The target is diadenosine tetraphosphate hydrolase from Bacilli.

Target sequence: MTCIFCEGIETKQLLIQTDNFKVVLDIDPIQSGHLLIISKQHFMDIRELSDSALMELFKLQKQIINVYETHFPVDGLTIIQNNGAIMDEGTHFHIHIVPRYKGDDFWTYQEVNYHPISISELVKLLEFERE

Starting binder sequence: SEREEKAKKVFEKLIEIQAELTGLTVENARNKEPYVLPPEKADNIEKILEKYEKILEKLSIEDLKYLLKNFAKKRAMMRGVVFKVLKKKQ

Predicted structure:
């Protein structure tokens, strides 16, 4: 499977380019102004990013949020990030930035099949990871 | 089935509209993934949504639900317009 994010994005399609990321418009937007932040390297999980790339990513997110909040009548933004095998086939690491409005029904039409895990075990495992 | 054939024809028409107005080939639009919108086509998103609405408002509630479930549930613009039309009919 060829990754379109590795080879299929032309420079003229970029809104922003940083050292490690490209910012583009989603061709099938959930909401007007739906952006993608796409890693230049073929990562499949946020855990593959270096600390400096992570800082770069969060700084970029903050700048974009500020643009929306300053210049558009948004009520906020939702950021979506897939990690691991749930990543869409033929893609690599990317962030969705979706403008949001009160009453936009963003969550109303999601149907999610329930897959239980042991929450008590999860809590124990996360406490081990904390100081 | 007759409903499936009708829904497939509508879905293909919606795909063709997206391809035309975004600059994708029909094959790339049908495959869905992955693609980005060229900035010079940004204004065409509203045109796509308008054309989708004109087509979809002619469908019955049952045909809209079938289209959504079987063809369009992972297509954000199609989903959005189907829900808009369903709200108008209900």
């Amino acid at each position: 499977m060829t990754c379109i994010f590795c080879e299929g994005i032309e420079t003229k399609q970029l809104l922003i380019q940083t050292d490690n990321f490209k910012v583009v418009l989603d061709i099938d937007p959930i909401q007007s102004g739906h952006l993608l932040i796409i890693s230049k390297q073929h990562f499949m999980d946020i855990r593959e990013l270096s600390d400096s790339a992570l800082m770069e990513l969060f700084k970029l997110q903050k700048q974009i949020i500020n643009v929306y909040e300053t210049h558009f009548p948004v009520d906020g933004l939702t950021i979506i990030q897939n990690n691991g095998a749930i990543m869409d086939e033929g893609t690599h690491f990317h962030i969705h930035i979706v403008p949001r409005y009160k009453g936009d029904d963003f969550w109303t039409y999601q149907e999610v099949n329930y897959h239980p895990i042991s929450i008590s075990e999860l809590v124990k495992l996360l406490e081990f990871e904390r100081e | 089935s007759e409903r499936e054939e009708k829904a497939k024809k509508v879905f293909e028409k919606l795909i063709e509209i997206q391809a035309e107005l975004t600059g994708l080939t029909v094959e790339n639009a049908r495959n869905k993934e992955p693609y980005v919108l060229p900035p010079e086509k940004a204004d065409n998103i509203e045109k796509i949504l308008e054309k989708y609405e004109k087509i979809l408002e002619k469908l019955s509630i049952e045909d809209l639900k079938y289209l959504l479930k079987n063809f369009a549930k992972k297509r954000a613009m199609m989903r959005g317009v189907v829900f808009k039309v369903l709200k108008k009919k209900q």

All structures and mutation effects described here are computed predictions, not measurements.

What happens when the binder takes two mutations, Pro34 to Tyr and Ala42 to Phe?

Prediction: A large loss of affinity is expected. Pro34, in a binder loop, rests against the target's Ile4, Phe5 and Thr91, whereas Tyr34 only grazes target Ile27. Phe42, in helix 3, gains packing against target Leu25, but binder Leu37 loses both its packing and its backbone hydrogen bond there. Either mutation could be responsible, and the starting design remains the baseline.

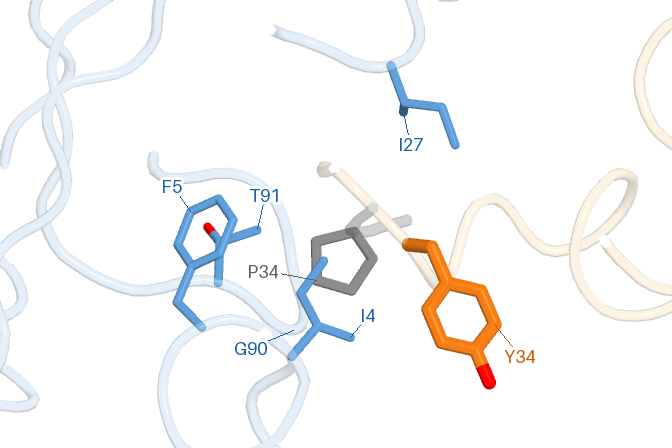
Pro34 to Tyr, with the old side chain gray, the new one orange, and target residues including Ile4, Phe5, Ile27 and Thr91 blue. Throughout, dashed lines are the polar contacts of just the one model drawn; some don't hold up in repeat predictions, and the text doesn't count them.

How does Lys87 to Tyr, in the binder's helix 5, affect binding?

Prediction: Computed affinity falls, so the mutant is set aside. Lys87 forms a salt bridge with target Asp105 and lies against target Tyr109. The uncharged tyrosine cannot replace that ion pair and finds no lasting contact of its own.

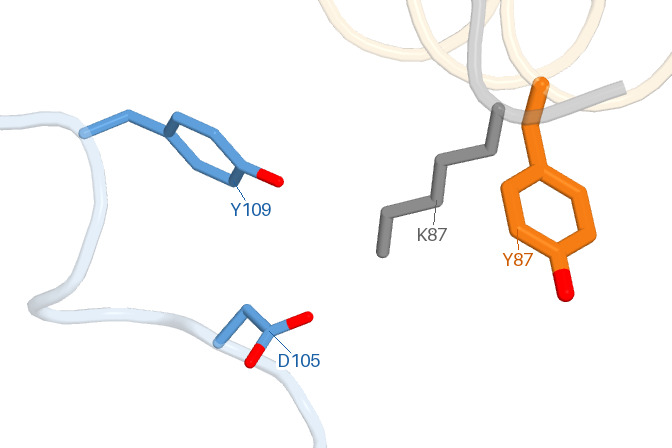
Lys87 to Tyr, beside target Asp105 and Tyr109.

What does Leu24 to Ile do in a binder loop?

Prediction: Modelled binding is improved, and Ile24 joins the baseline. Both side chains sit against target Ile27, and binder Pro34 gives up its contact with target Phe5. Branching closer to the backbone may suit this hydrophobic spot, though the contacts do not explain the gain.

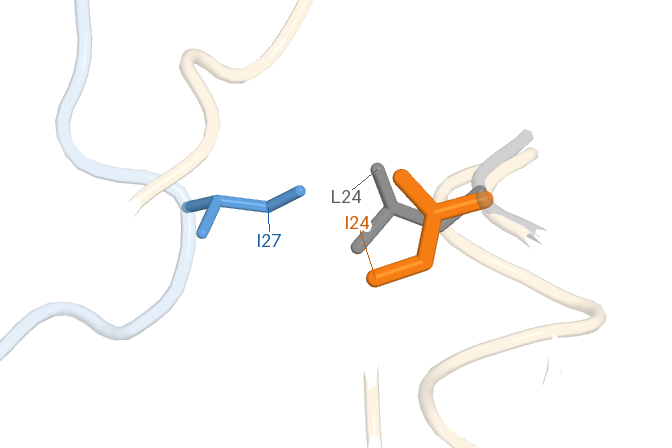
Leu24 to Ile, beside target Ile27.

What follows from Leu37 to Thr, another binder loop mutation?

Prediction: Expected affinity drops sharply, and leucine stays. Leu37 nestles against the target's Leu25 and Ile27 and makes a backbone-to-backbone hydrogen bond with Leu25. Thr37 loses that bond and only brushes target Gln13 and Ile27. A short, polar side chain probably covers too little of this hydrophobic patch to hold the loop against the target's strand.

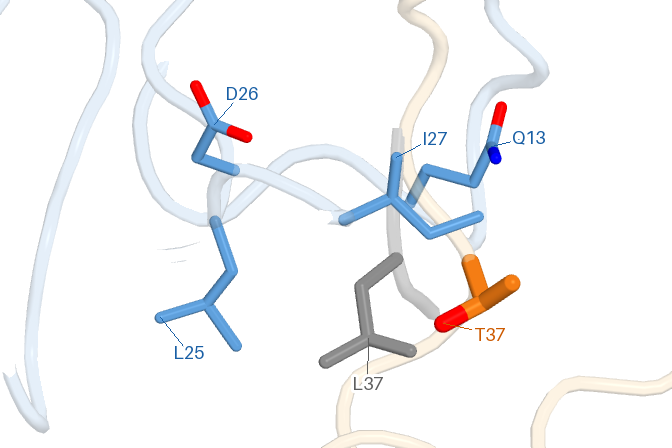
Leu37 to Thr, with target Gln13, Leu25, Asp26 and Ile27.

How does the binder fare with Thr22 to Lys in helix 1?

Prediction: The mutation is expected to reduce affinity and is not kept. Like threonine, lysine lies against target Ile27, and it adds a hydrogen bond to that residue's backbone. The contacts leave the loss unexplained, although placing a flexible, charged group by a hydrophobic residue may cost more than the bond returns.

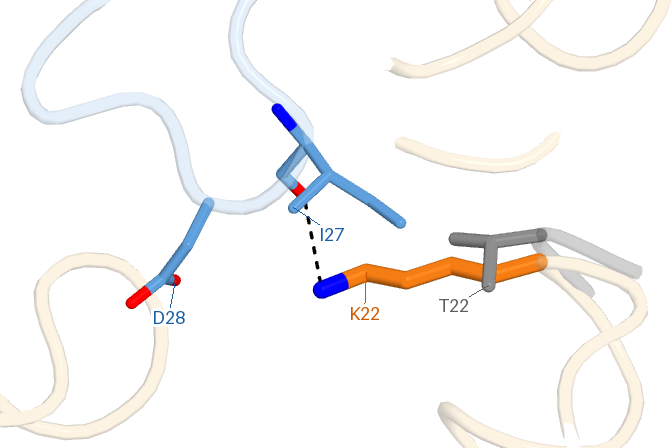
Thr22 to Lys, near target Ile27 and Asp28.

What is the effect of Lys87 to Glu in the binder?

Prediction: There is a large predicted loss, so Lys87 is retained. Its salt bridge with target Asp105 gives way to two negative charges close together, which probably repel. Packing against target Tyr109 disappears too, as does a backbone hydrogen bond that binder Tyr35 makes with target Ile27 in the baseline.

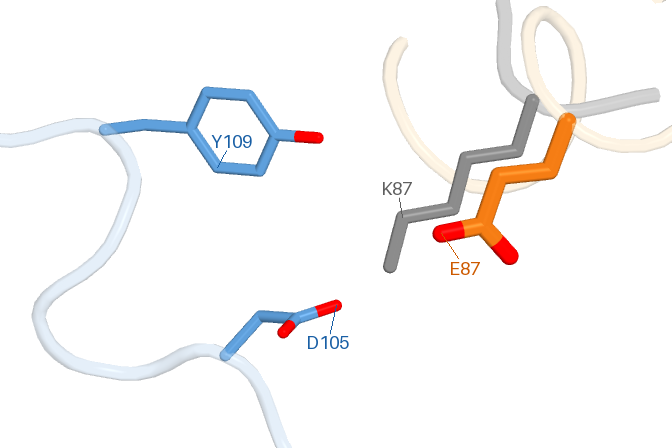
Lys87 to Glu, with target Asp105 and Tyr109.

Does Glu40 to Leu, in a binder loop, change binding?

Prediction: Computed binding is greatly reduced, and the baseline stands. Glu40 has only a glancing contact with target Lys12, and Leu40 has no consistent partner. The contacts do not account for so large an effect, though a lost longer-range attraction to the lysine is one possibility.

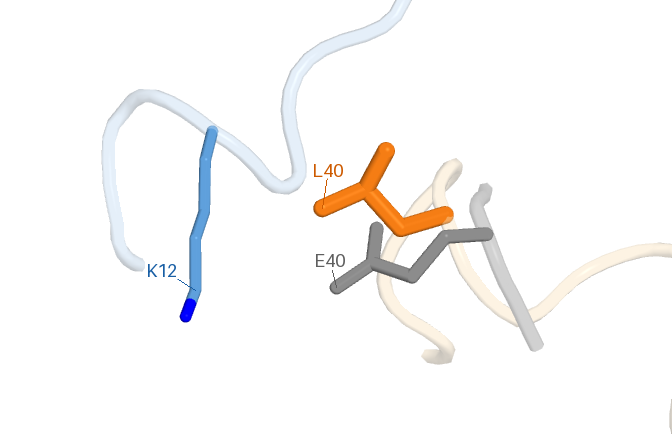
Glu40 to Leu, shown with target Lys12.

What about Glu33 to Val, earlier in the binder chain?

Prediction: Modelled affinity rises, and Val33 is carried forward with Ile24. Glutamate at this loop position hardly reaches target Ile4, while valine packs against it. A compact nonpolar side chain is plausibly a better neighbour for that isoleucine than a carboxylate that prefers water.

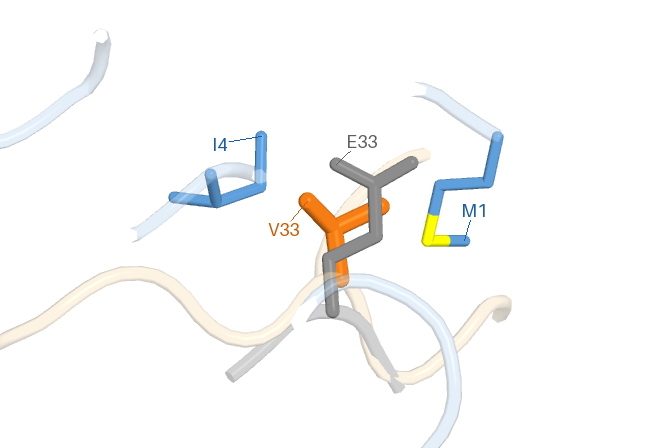
Glu33 to Val, near target Met1 and Ile4.

How do the binder mutations Leu37 to Met and Arg79 to Ala act together?

Prediction: The pair is expected to reduce affinity substantially and is dropped. Met37 preserves leucine's backbone bond to target Leu25 and its packing with target Leu25 and Ile27. In helix 5, Ala79 loses the hydrogen bond from arginine to the backbone of target Tyr109. That loss or methionine's greater flexibility might matter, but this mutant cannot separate them.

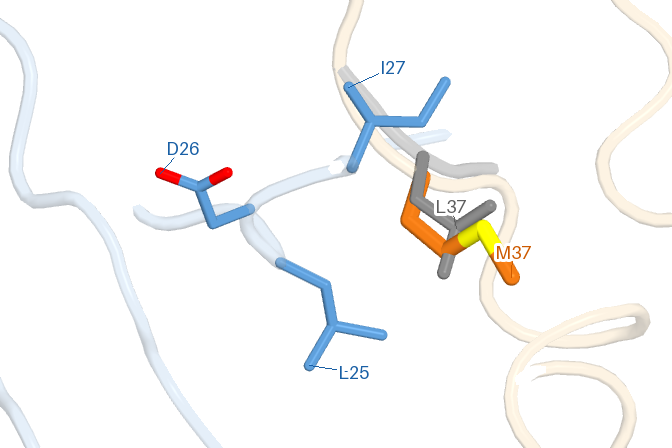
Leu37 to Met, with target Leu25, Asp26 and Ile27.

What comes of Phe83 to Tyr in the binder's helix 5?

Prediction: Computed binding is essentially unchanged, and the baseline keeps Phe83. Phenylalanine leans on target Tyr109, whereas the new tyrosine scarcely meets it. Binder Arg79 also loses its bond to the backbone of that target residue, which suggests that neither contact is crucial.

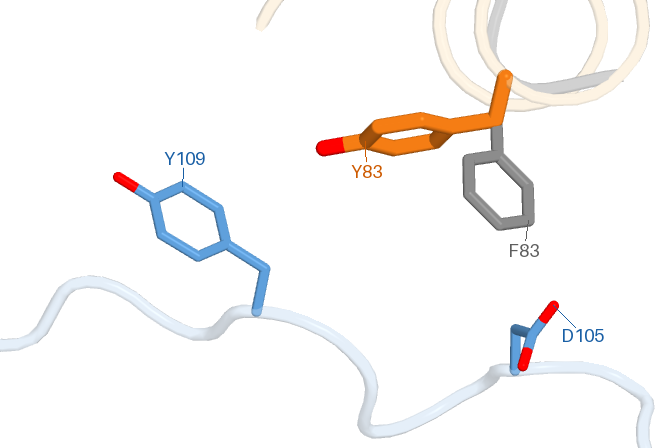
Phe83 to Tyr, near target Asp105 and Tyr109.

Where does Met77 to Gln, in the same helix, leave the binder?

Prediction: The result is a loss in modelled affinity, so methionine stays. Both residues contact the target's Asp28 and Pro29 and bond to Asp28 through their own backbone. Polar glutamine may be a poorer match for the proline ring. The bond from binder Arg79 to target Tyr109 also goes, but the previous mutant tolerates that.

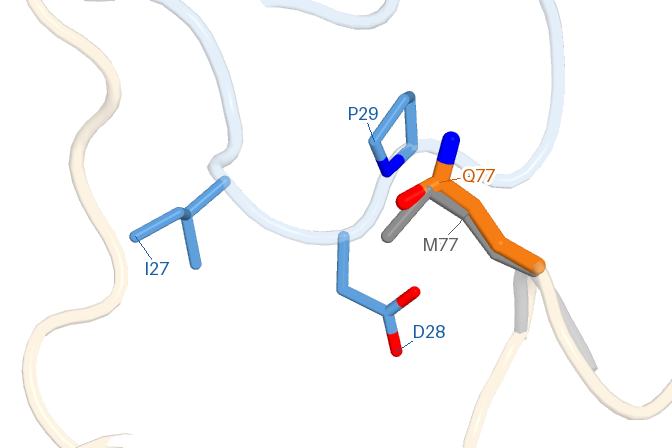
Met77 to Gln, with target Ile27, Asp28 and Pro29.

What happens with Pro38 to Asp and Arg75 to Glu, both in binder loops?

Prediction: Together they are expected to enhance affinity, and both enter the baseline. Pro38 only skims target Gln13 and Leu25, but Asp38 forms a salt bridge with target Lys12 and a hydrogen bond with Gln13. Binder position 75 has marginal contact with target Asp28 before and after. Elsewhere, binder Lys32 gains a salt bridge to Asp28, while binder Arg79 loses its bond to target Tyr109. The polar contacts of Asp38 are an appealing explanation, but neither mutation is tested alone.

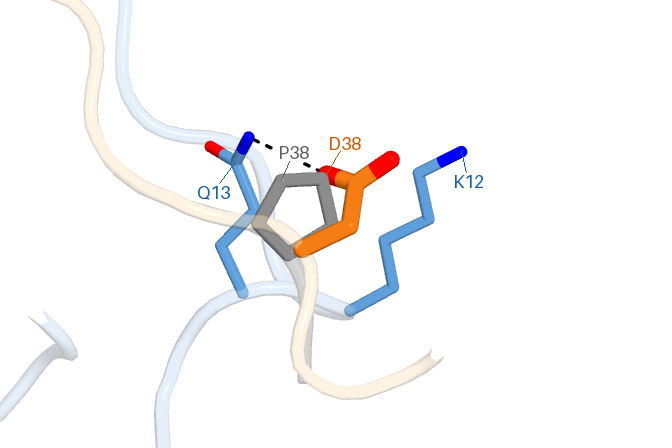
Pro38 to Asp, beside target Lys12 and Gln13.

How does the binder respond to Leu37 to Glu?

Prediction: Computed affinity falls steeply, and the mutant is discarded. Leucine's backbone bond to target Leu25 and its packing with target Leu25 and Ile27 vanish, leaving Glu37 in faint contact with target Gln13. Nearby, binder Pro34 loses target Gly90, binder Tyr35 loses target Ile4, and binder Asp38 loses its bond to Gln13. A charge at this hydrophobic site seems to unsettle much of the loop.

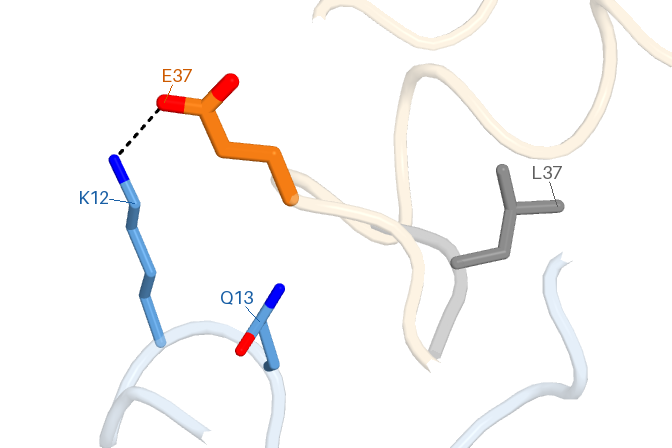
Leu37 to Glu, with the old binder overlaid on the new pose near target Lys12 and Gln13.

What do Val36 to Ile and Pro39 to Met do in that binder loop?

Prediction: Modelled binding is reduced, so neither is adopted. Ile36 keeps valine's packing with target Ile9, Gln13 and Val24 and adds target Phe5 and Ile38, but lacks its backbone bond to Gln13. Met39 keeps proline's contacts with target Gln13 and Leu15, adding packing and a backbone bond with target Lys12. Binder Tyr35 also gains contacts, yet binder Val33 and Pro34 both leave target Ile4. The larger residues may shift the loop, trading one fit for a poorer one.

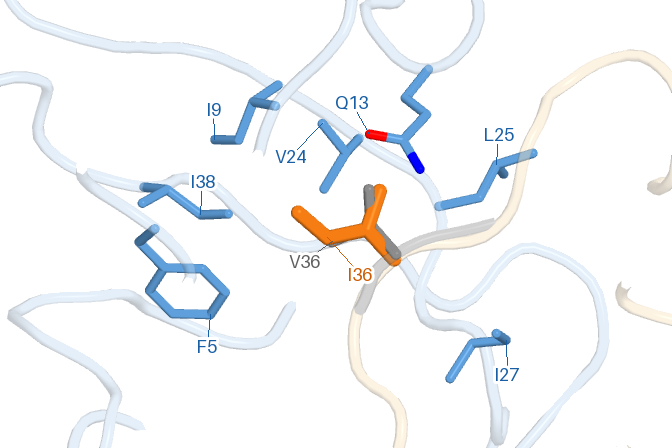
Val36 to Ile, among target residues including Phe5, Ile9, Gln13, Val24 and Ile38.

What is the outcome of Met77 to Arg in the binder?

Prediction: A large drop in affinity is expected, and Met77 remains. Arginine retains the backbone bond to target Asp28 and adds hydrogen bonds to the backbone of target Pro29 and Ile30, but no longer packs against Asp28. Binder Pro34, Val36 and Pro39 lose interactions as well. Taken with the glutamine result, this suggests that the site prefers a nonpolar side chain.

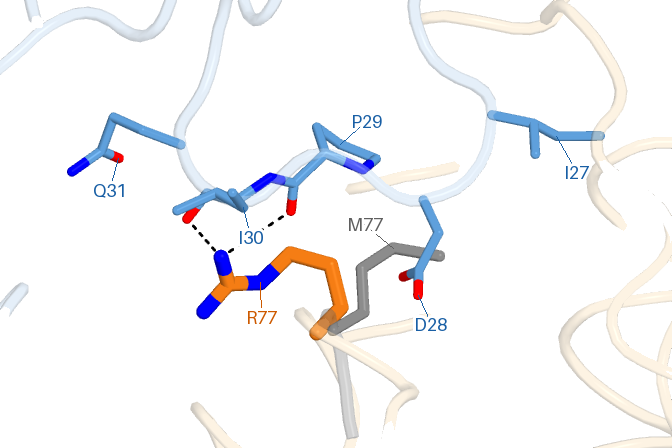
Met77 to Arg, alongside target residues Ile27 through Gln31.

How does a binder carrying Val36 to Tyr and Met77 to Tyr compare?

Prediction: Its computed binding is far weaker, and the baseline holds. Tyr36 extends valine's packing to target Phe5 and Gly8 and bonds to the backbone of target Ile4, but loses the backbone bond to target Gln13. Tyr77 keeps methionine's contacts and adds packing and a hydrogen bond with target Ile27. Meanwhile, binder Pro34 loses target Ile4 and Gly90, and binder Asp38 loses its bond to Gln13. Either ring may be too bulky to fit without displacing other contacts.

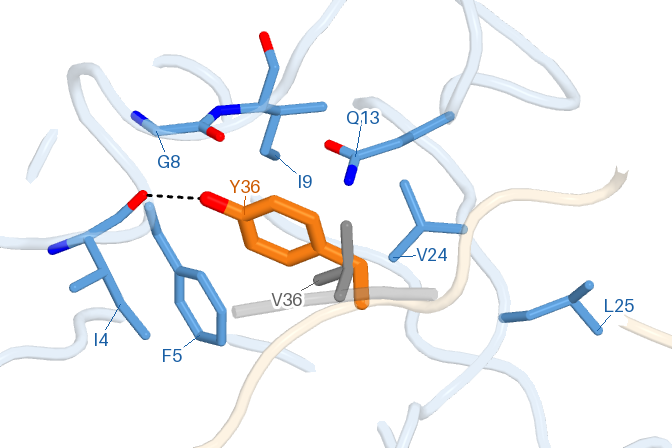
Val36 to Tyr, among target residues including Ile4, Phe5, Gly8, Ile9, Gln13 and Val24.

What results from combining Ile45 to Lys and Lys87 to Ile in the binder?

Prediction: The expected loss is large, and both mutations are rejected. In the baseline, Ile45 of helix 3 rests on target Pro29 and Lys87 pairs with target Asp105. The mutant cannot be placed reliably on the target, so its contacts are unknown. Adding charge at a nonpolar contact and removing it from a salt bridge could each contribute.

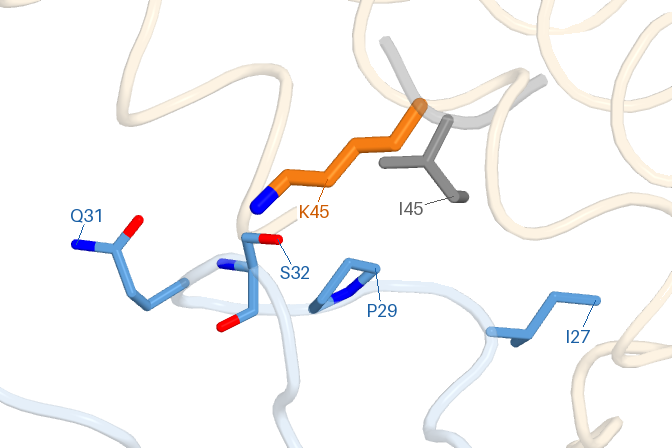
Ile45 to Lys, shown with target Ile27, Pro29, Gln31 and Ser32.

What does Leu37 to Trp do to the binder?

Prediction: Modelled affinity is much lower, so leucine is kept. Tryptophan maintains the backbone bond to target Leu25 and the packing with target Leu25 and Ile27, and adds a bond to the backbone of target Asp26. Binder Pro34 swaps target Gly90 for Phe5, binder Tyr35 engages Ile27, and binder Asp38 loses its bond to target Gln13. The large ring may strain the loop, but the contacts alone do not explain the size of the loss.

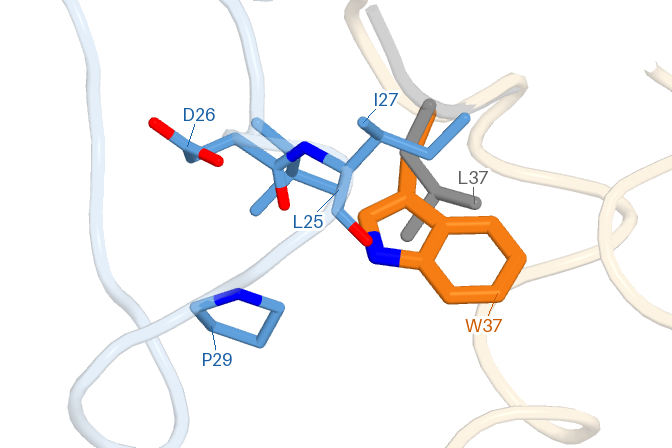
Leu37 to Trp, with target Leu25, Asp26, Ile27 and Pro29.

The best design combines Leu24 to Ile, Glu33 to Val, Pro38 to Asp and Arg75 to Glu. Its interface is modelled with confidence, and its predicted binding is greatly improved over the start.

Final binder sequence: SEREEKAKKVFEKLIEIQAELTGITVENARNKVPYVLDPEKADNIEKILEKYEKILEKLSIEDLKYLLKNFAKKEAMMRGVVFKVLKKKQ

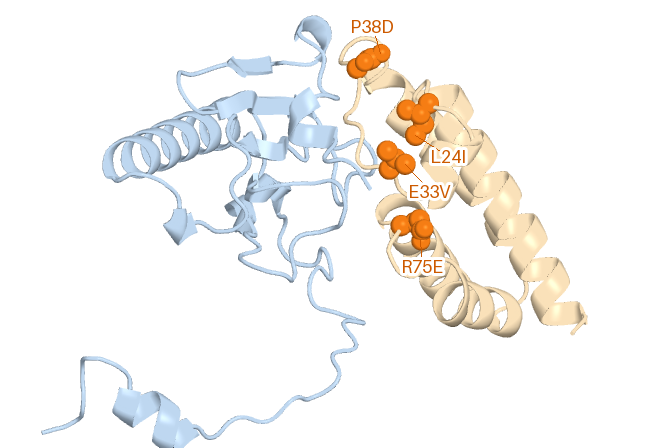
The whole final complex, with the target pale blue, the binder pale orange and the side chains that differ from the start as orange spheres.

Against this target, the predictions favor a closely fitted binder loop built around Leu37, which pairs its backbone with target Leu25 and covers target Leu25 and Ile27. Compact nonpolar residues suit the surrounding binder positions: Val33 and Pro34 at target Ile4, Val36 at target Ile9 and Val24, and Pro39 at target Leu15. Binder Thr22 and Ile24 add packing against target Ile27. At the target's Asp28 to Ile30 loop, the favored design keeps nonpolar Ile45, Ala76 and Met77, with the most direct evidence for methionine.

The predictions also favor charges with an opposite partner: binder Lys87 facing target Asp105, and binder Asp38, introduced together with Glu75, facing target Lys12. Binder Glu40 appears worth keeping despite its slight contact. They argue against polar, charged or much larger residues at binder position 37, polar or charged ones at 77, lysine at 22 and removal of the positive charge at 87. Extra bulk at 36 is also suspect, though it is tested only in pairs. Added hydrogen bonds or packing often accompany a predicted loss here, so a new contact is best weighed against what the rest of the interface gives up.